# Substitutions in a nanobody against a bacterial histidine kinase

The target is a bacterial histidine kinase, possibly just one domain of it: MSSDIPFPAPKTGKVTFTVQKNVADLRTLFHQLNNQLGIILANAELLESRSDRNDVTVRARHIVSSTVEAIALTDSIRDCTGCSGK

The starting nanobody, numbered sequentially rather than by an antibody scheme, is: QVQLQESGGGLVQAGGSLRLSCAASGSISSIFKNGWYRQAPGKQRELLASIITEDNTVYADSVKDRFTISRDNAKNTVYLQINSLKPEDTAVYYCNSYILNPDRTVDEYWGQGTQVTVSS

Backbone model:
Amino acid sequence: MSSDIPFPAPKTGKVTFTVQKNVADLRTLFHQLNNQLGIILANAELLESRSDRNDVTVRARHIVSSTVEAIALTDSIRDCTGCSGK
Amino acid sequence: QVQLQESGGGLVQAGGSLRLSCAASGSISSIFKNGWYRQAPGKQRELLASIITEDNTVYADSVKDRFTISRDNAKNTVYLQINSLKPEDTAVYYCNSYILNPDRTVDEYWGQGTQVTVSS
Repeated sequence: MSSDIPFPAPKTGKVTFTVQKNVADLRTLFHQLNNQLGIILANAELLESRSDRNDVTVRARHIVSSTVEAIALTDSIRDCTGCSGK
Repeated sequence: QVQLQESGGGLVQAGGSLRLSCAASGSISSIFKNGWYRQAPGKQRELLASIITEDNTVYADSVKDRFTISRDNAKNTVYLQINSLKPEDTAVYYCNSYILNPDRTVDEYWGQGTQVTVSS
């Protein structure tokens, strides 16, 4: 019985014949996720610092806060999967 | 903790260029994102550029043709190349970093700023 299935994303056709290969795939996915969260954060900060509209600024501030929380959560998930080291 | 120190500011003629540096020191675990901001007297601090990875950058539309952010990870230093400077670029320039700590918290650090003054 393999317990390796949780470490590639769902629905690969691959049996888990290398644990190291699965770890590299997850590291790539975490890197990609962090890049997207960083882009979201940067654009929300642009909205916050450049809008004259209070309703836009308030929404941007909430996006900043939620994105920071998502970054922290993503890293906790990465640590649980054993992909620590960055 | 982490300290950020900007350098490279100064007085420059309109049309000139400067390269700003932001050196990070201290207990640096993982830098998630770096940014450069500026603040002119009586104005709000505004984001100019961010770097998430060496390949991914975000710029304010007003500066994207003139400013370039880059990073040297070996030196924990972020750069802002500022070209074709105009008097309206006169401001204090600040760097910041979002750092992911070992306890899985994210902290934001700011430098003290470096003055850029553009004369006509």

All structures and binding outcomes here come from computation, and none has been measured.

## The CDR3 loop

The first trial changes binder Leu100 to Tyr, which seems to help predicted binding. Leucine packs only against target Asp75, whereas tyrosine also reaches target Ile71, a contact that binder Val106 gives up. The broad ring probably covers this patch of helix better. The Tyr100 variant becomes the parent, the design on which further substitutions are made.

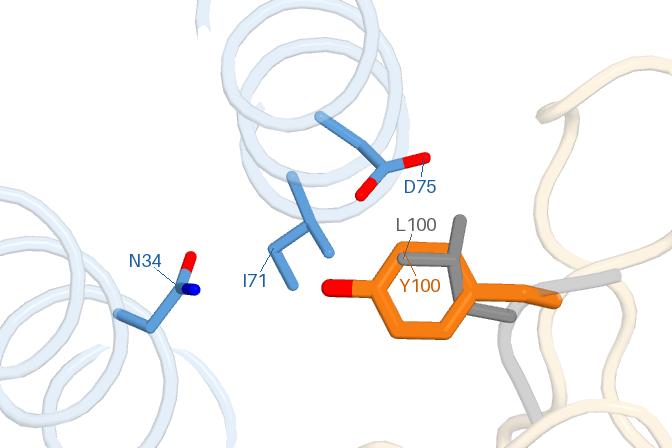
Leu100 to Tyr near target Asn34, Ile71 and Asp75, with the old side chain gray, the new one orange and target residues blue. Throughout, dashed lines are the polar contacts of just the one model drawn; the text follows the consensus of the predictions, so the two can differ.

With binder Glu108 changed to Tyr, binding is expected to decrease relative to the parent. The glutamate sits close to the like charge of target Glu45, and tyrosine removes that pairing but hardly reaches the target. Relieving a repulsion is apparently not enough, and the contacts leave the loss unexplained. The parent keeps Glu108.

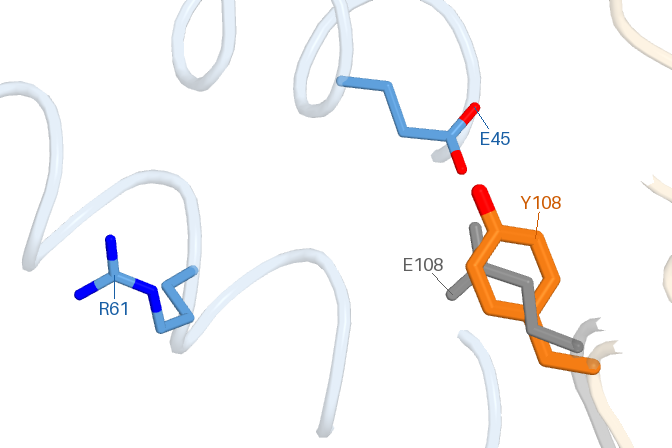
Glu108 to Tyr, shown with target Glu45 and Arg61.

## CDR1 and the target helix

For binder Phe32 to Leu, the binding outlook is likely very negative. The phenylalanine lies against target Asn34, Leu37, Gly38 and Ile71, and with leucine the complex cannot be placed reliably. A glycine leaves a hollow on a helix surface, which a flat ring plausibly fills better than a smaller, branched side chain. Phe32 stays.

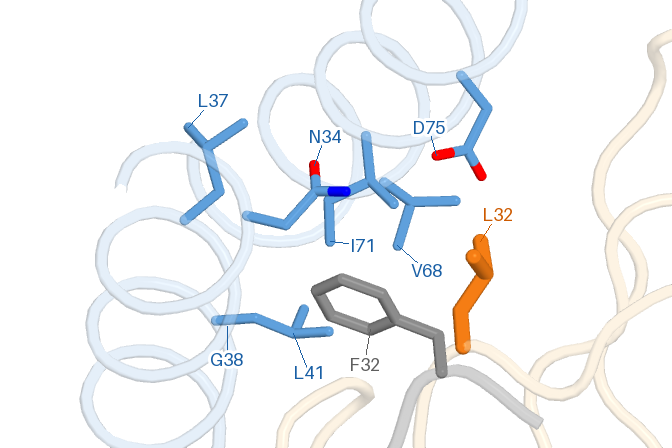
Phe32 to Leu among target Asn34, Leu37, Gly38, Leu41 and Ile71.

The predicted consequence of changing binder Lys33 to Arg is greatly weakened binding. Lysine packs against target Leu41 and Ala42 and forms a salt bridge with target Glu45. Arginine keeps the charge, yet yields no dependable model of the complex. Its wider tip may not fit where the slender lysine does, and the substitution is dropped.

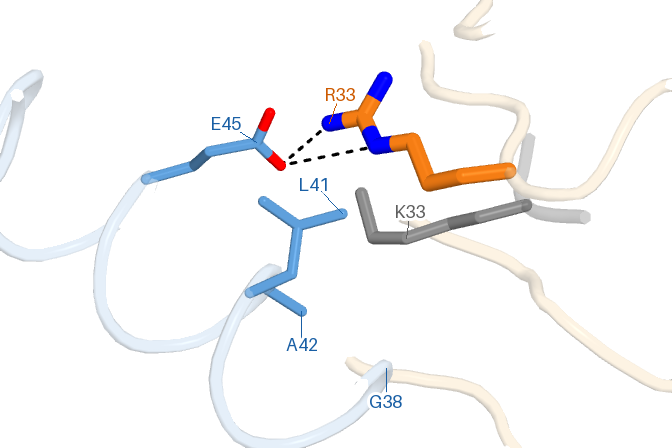
Lys33 to Arg beside target Gly38, Leu41, Ala42 and Glu45.

Against the parent, the variant with binder Lys33 changed to Ile loses heavily on predicted affinity. Its placement is also uncertain. Isoleucine offers hydrocarbon for target Leu41 and Ala42, but no charge for Glu45. Together, the two replacements suggest that this position needs both a slim chain and a positive tip, so Lys33 remains.

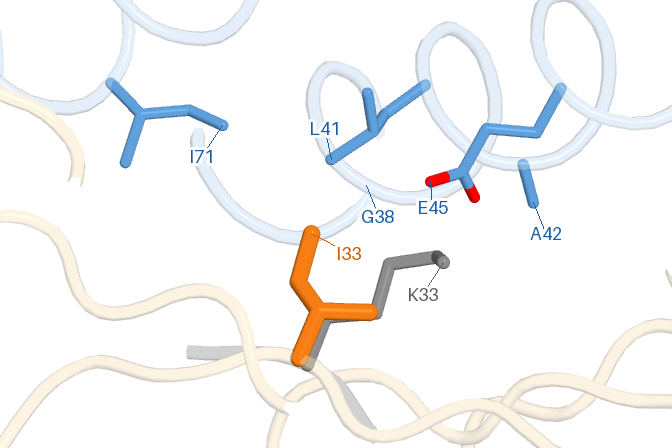
Lys33 to Ile, laid onto the parent's pose, near target Leu41, Ala42 and Glu45.

Changing binder Phe32 to Leu, Tyr59 to His and Tyr100 to His together seems to hurt predicted binding badly. In the parent, Phe32 lies over target Gly38 and its neighbors, Tyr59 grazes target Leu46, and Tyr100 covers target Ile71 and Asp75. The variant has no trustworthy pose. Since Leu32 alone causes a large loss, the trial says little about either histidine, and none of the three is kept.

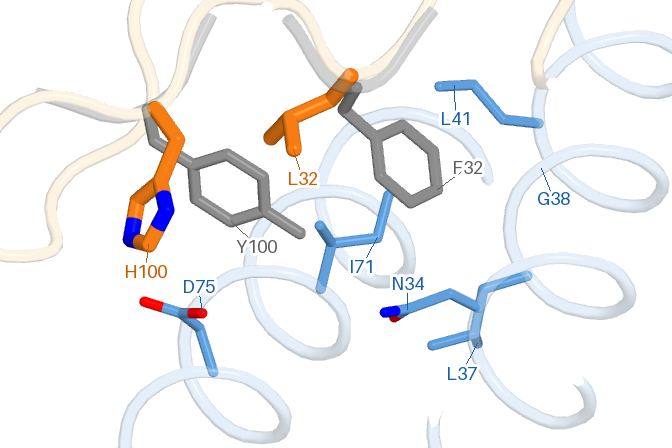
Phe32 to Leu and Tyr100 to His, laid onto the parent's pose, with target Leu37, Gly38, Ile71 and Asp75.

## Packing contacts of CDR2 and CDR3

Once binder Tyr98 becomes Arg, binding is expected to fall far below the parent's. Tyrosine packs against target Leu41, Glu45 and Val68 and hydrogen bonds to Glu45. Arginine makes a salt bridge with Glu45 but gives up that packing. Binder Val58 gains target Leu46, while binder Phe32 loses target Leu37 and binder Tyr37 loses its hydrogen bond to Glu45. A charge pair apparently cannot replace the ring, and Tyr98 stays.

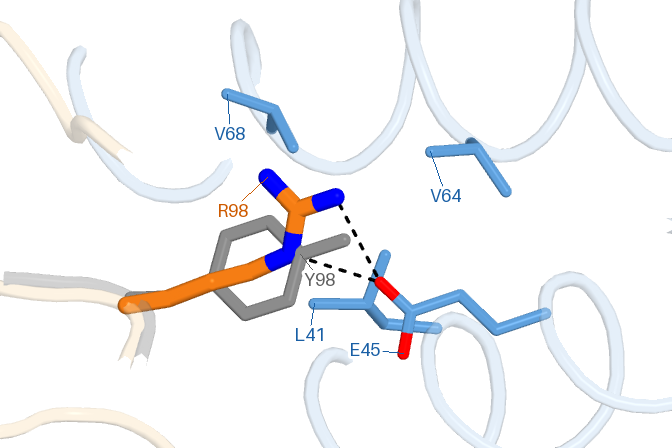
Tyr98 to Arg, facing target Leu41, Glu45, Val64 and Val68.

For binder Ile52 to Val, Thr53 to Gly and Tyr100 to Phe combined, the binding outlook is likely neutral. The shorter valine keeps target Gly38 but loses Ile39, and glycine gives up the threonine's faint contact with target His31 and Asn35. Phenylalanine covers target Ile71 and Asp75 as tyrosine does, while binder Tyr37 loses its bond to target Glu45. The individual effects may be small or may cancel. The parent is unchanged.

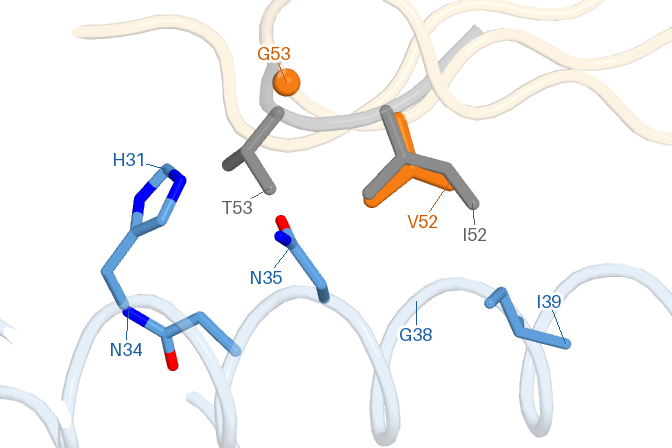
Ile52 to Val and Thr53 to Gly, with target His31, Asn35, Gly38 and Ile39.

The modelled consequence of changing binder Arg104 to Tyr is weakened binding. Both side chains pack against target Asp75, Ser76 and Asp79, but arginine forms salt bridges with both aspartates, whereas tyrosine offers a hydrogen bond to Asp79. With the packing preserved, the missing positive charge is the likely cause. Arg104 is retained.

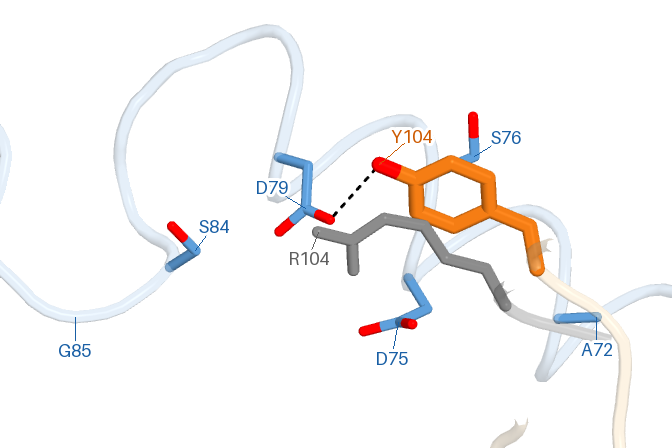
Arg104 to Tyr near target Asp75, Ser76 and Asp79.

Compared with the parent, the variant with binder Val106 changed to Ile loses on computed affinity. Valine rests on target Val68 and Ala72, and isoleucine keeps Val68 but trades Ala72 for Ile71. Binder Phe32 also loses target Leu37, and binder Tyr37 its bond to target Glu45. The extra carbon may nudge the nanobody out of its fit, so Val106 stays.

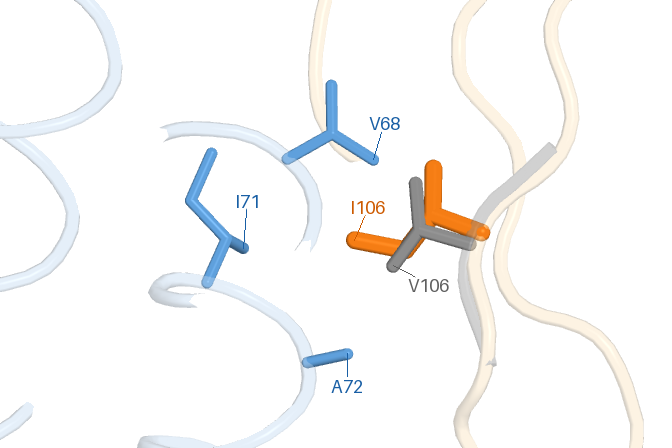
Val106 to Ile against target Val68, Ile71 and Ala72.

Changing binder Val58 to His seems to hurt predicted binding severely. Valine packs against the small target Ala42, and with histidine no convincing arrangement of the complex emerges. A larger ring probably lacks room at this close, nonpolar contact. The parent keeps Val58.

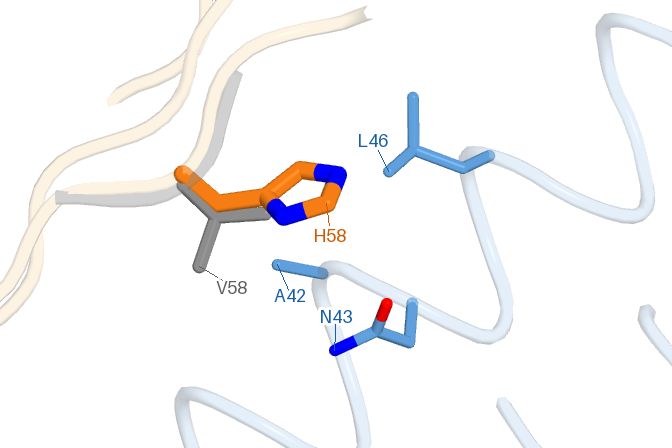
Val58 to His, laid onto the parent's pose, beside target Ala42, Asn43 and Leu46.

## Across the binding loops

With binder Asn34 changed to Ser, Asp55 to Gly and Tyr100 to Phe, binding is expected to increase over the parent's. Binder positions 34 and 55 make no lasting contact with the target before or after. Phenylalanine keeps target Ile71 and Asp75, suggesting that the tyrosine hydroxyl is dispensable, and binder Arg104 now lies near the like charge of target Arg78. These contacts do not explain the gain, and no single substitution can take the credit. All three pass into the new parent.

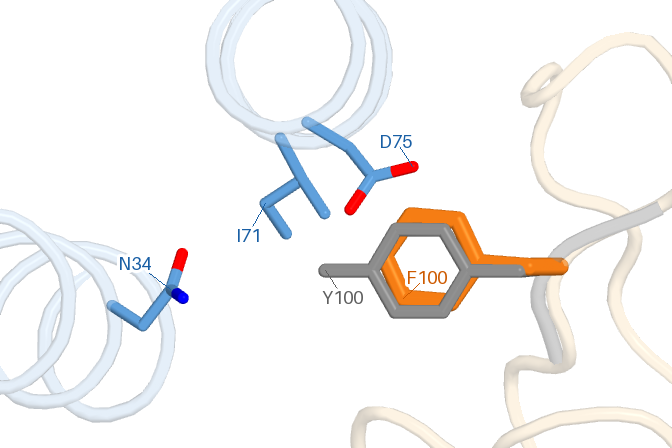
Tyr100 to Phe, shown with target Asn34, Ile71 and Asp75.

For binder Tyr59 to Phe, Tyr98 to Ile and Arg104 to Ile together, the binding outlook is likely very negative. Tyr59 only brushes target Leu46, but the other two substitutions remove the ring on target Leu41, Glu45 and Val68 and the charge that pairs with target Asp75 and Asp79. No reliable pose results. Earlier trials make positions 98 and 104 the likelier causes, though this one cannot separate them. The set is discarded.

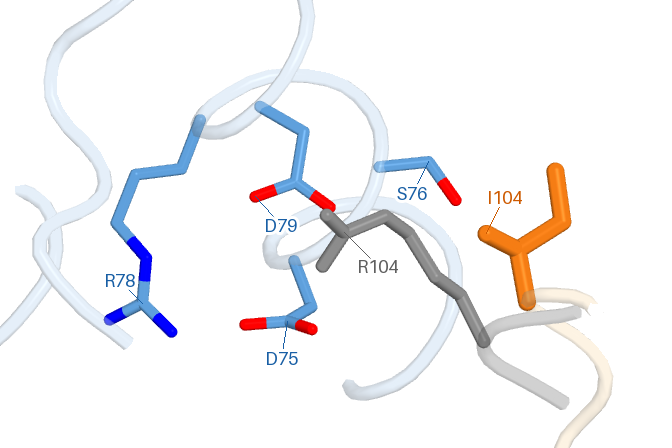
Arg104 to Ile near target Asp75, Ser76, Arg78 and Asp79.

The predicted consequence of changing binder Thr53 to Gly alone is preserved binding. In this parent neither residue holds a steady contact with the target, so the side chain appears to contribute little. With nothing gained, Thr53 remains.

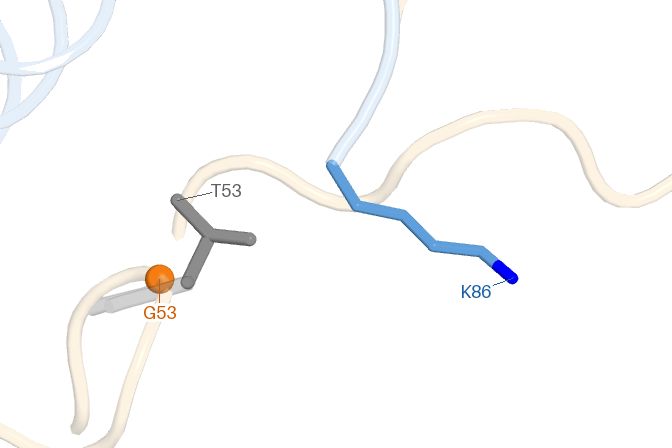
Thr53 to Gly, shown with target Lys86.

## Around target Glu45 and Ala42

Against the parent, the variant with binder Glu108 changed to Arg wins on predicted affinity. A negative charge next to target Glu45 gives way to a salt bridge with it. Since neutral tyrosine fared worse than glutamate here, the benefit probably comes from making an attractive contact and not merely from removing a repulsive one. Arg108 joins the parent.

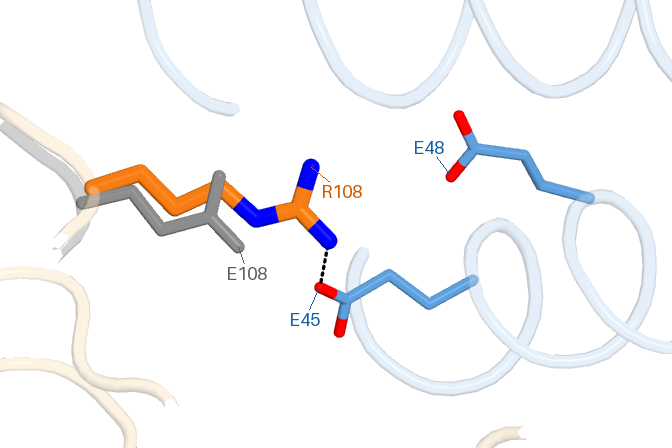
Glu108 to Arg near target Glu45 and Glu48.

Changing binder Tyr98 to Ser seems to hurt modelled binding greatly. Serine keeps a hydroxyl, but it only skims target Leu41 and loses the tyrosine's contacts with target Glu45 and Val68. Binder Lys33 also loses target Ala42, and binder Tyr37 its bond to Glu45. As with arginine, the missing ring is the likely problem, and Tyr98 stays.

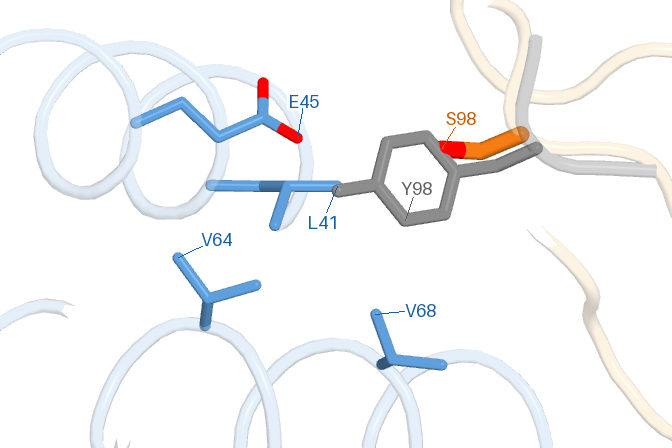
Tyr98 to Ser, facing target Leu41, Glu45, Val64 and Val68.

Once binder Phe32 becomes Tyr, Ile52 becomes Val and Tyr98 becomes Glu, binding is expected to drop far below the parent's. Tyr32 hydrogen bonds to the backbone of target Asn34 and trades target Leu37 for Leu41, while Val52 loses target Ile39. Glu98 abandons the ring's packing and sets a negative charge beside target Glu45. A few packing contacts appear elsewhere, but losses include the bond from binder Tyr37 to Glu45 and the salt bridge from binder Arg104 to target Asp75. Glu98 is the leading suspect, although it is not tested alone. None of the three is carried forward.

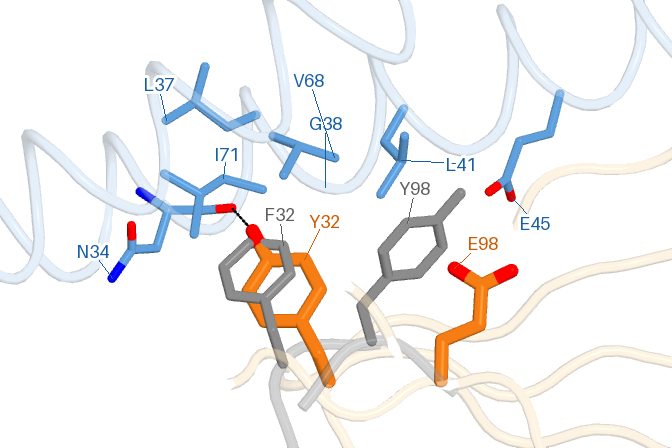
Phe32 to Tyr and Tyr98 to Glu, with target Asn34, Leu37, Leu41, Glu45 and Val68.

For binder Val58 to Trp, the binding outlook is likely very negative. Tryptophan loses the valine's contact with target Ala42 and finds no steady replacement. Some contacts form elsewhere, including a salt bridge from binder Arg108 to target Glu48, but binder Phe32, Glu46 and Leu47 lose contacts with target Leu37, Arg50 and Ser49, respectively. Like histidine, this ring seems too bulky for the site, and Val58 is kept.

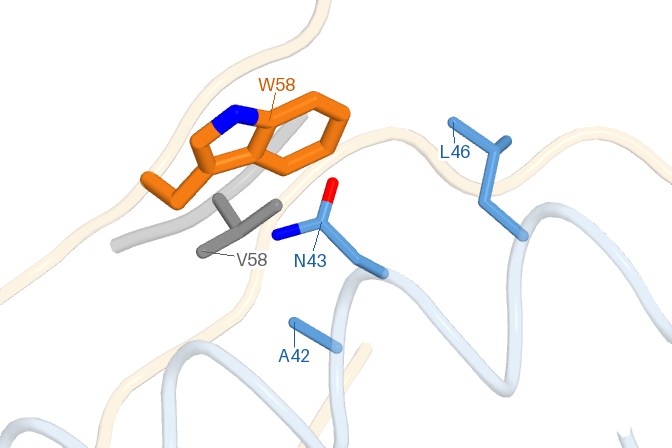
Val58 to Trp beside target Ala42, Asn43 and Leu46.

## What this target wants from a binder

The best design carries Asn34 to Ser, Asp55 to Gly, Leu100 to Phe (by way of Tyr) and Glu108 to Arg. It is predicted to bind far better than the starting nanobody, with a confidently modelled interface.

Its sequence is: QVQLQESGGGLVQAGGSLRLSCAASGSISSIFKSGWYRQAPGKQRELLASIITEGNTVYADSVKDRFTISRDNAKNTVYLQINSLKPEDTAVYYCNSYIFNPDRTVDRYWGQGTQVTVSS

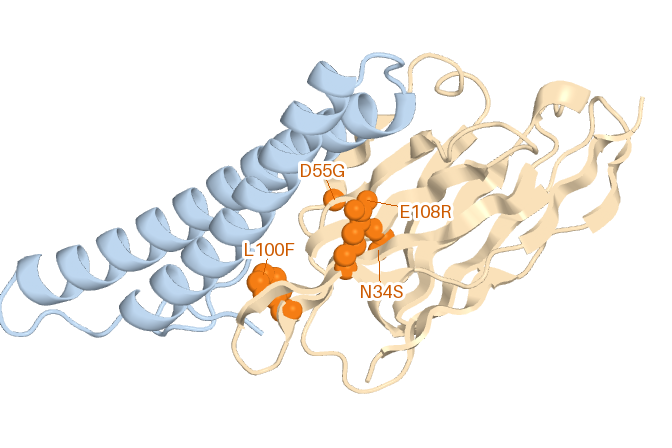
The final complex, with the target pale blue, the binder pale orange and the side chains that differ from the start as orange spheres.

The predictions favor aromatic rings on the target's helical face: binder Phe32 over target Leu37, Gly38 and Ile71, binder Tyr98 over target Leu41, Glu45 and Val68, and Phe or Tyr at binder position 100 over target Ile71 and Asp75. Opposite the target's Ala42 and Ala72, they favor compact valines at binder positions 58 and 106.

They also favor well-placed positive charges, with binder Lys33 and Arg108 meeting target Glu45, and binder Arg104 meeting target Asp75 and Asp79. The framework adds contacts that no trial tests directly, including binder Tyr37 with target Glu45 and binder Glu46, Leu47 and Ser62 around target Arg50. Binder position 53 appears tolerant.

The changes to avoid, on these predictions, are losing the rings at binder positions 32 and 98, enlarging the two valines, removing the charge at 104 and placing acidic side chains near target Glu45. Even conservative substitutions, such as Lys33 to Arg or Val106 to Ile, lower predicted binding, so a side chain appears to need the right shape as well as the right chemistry.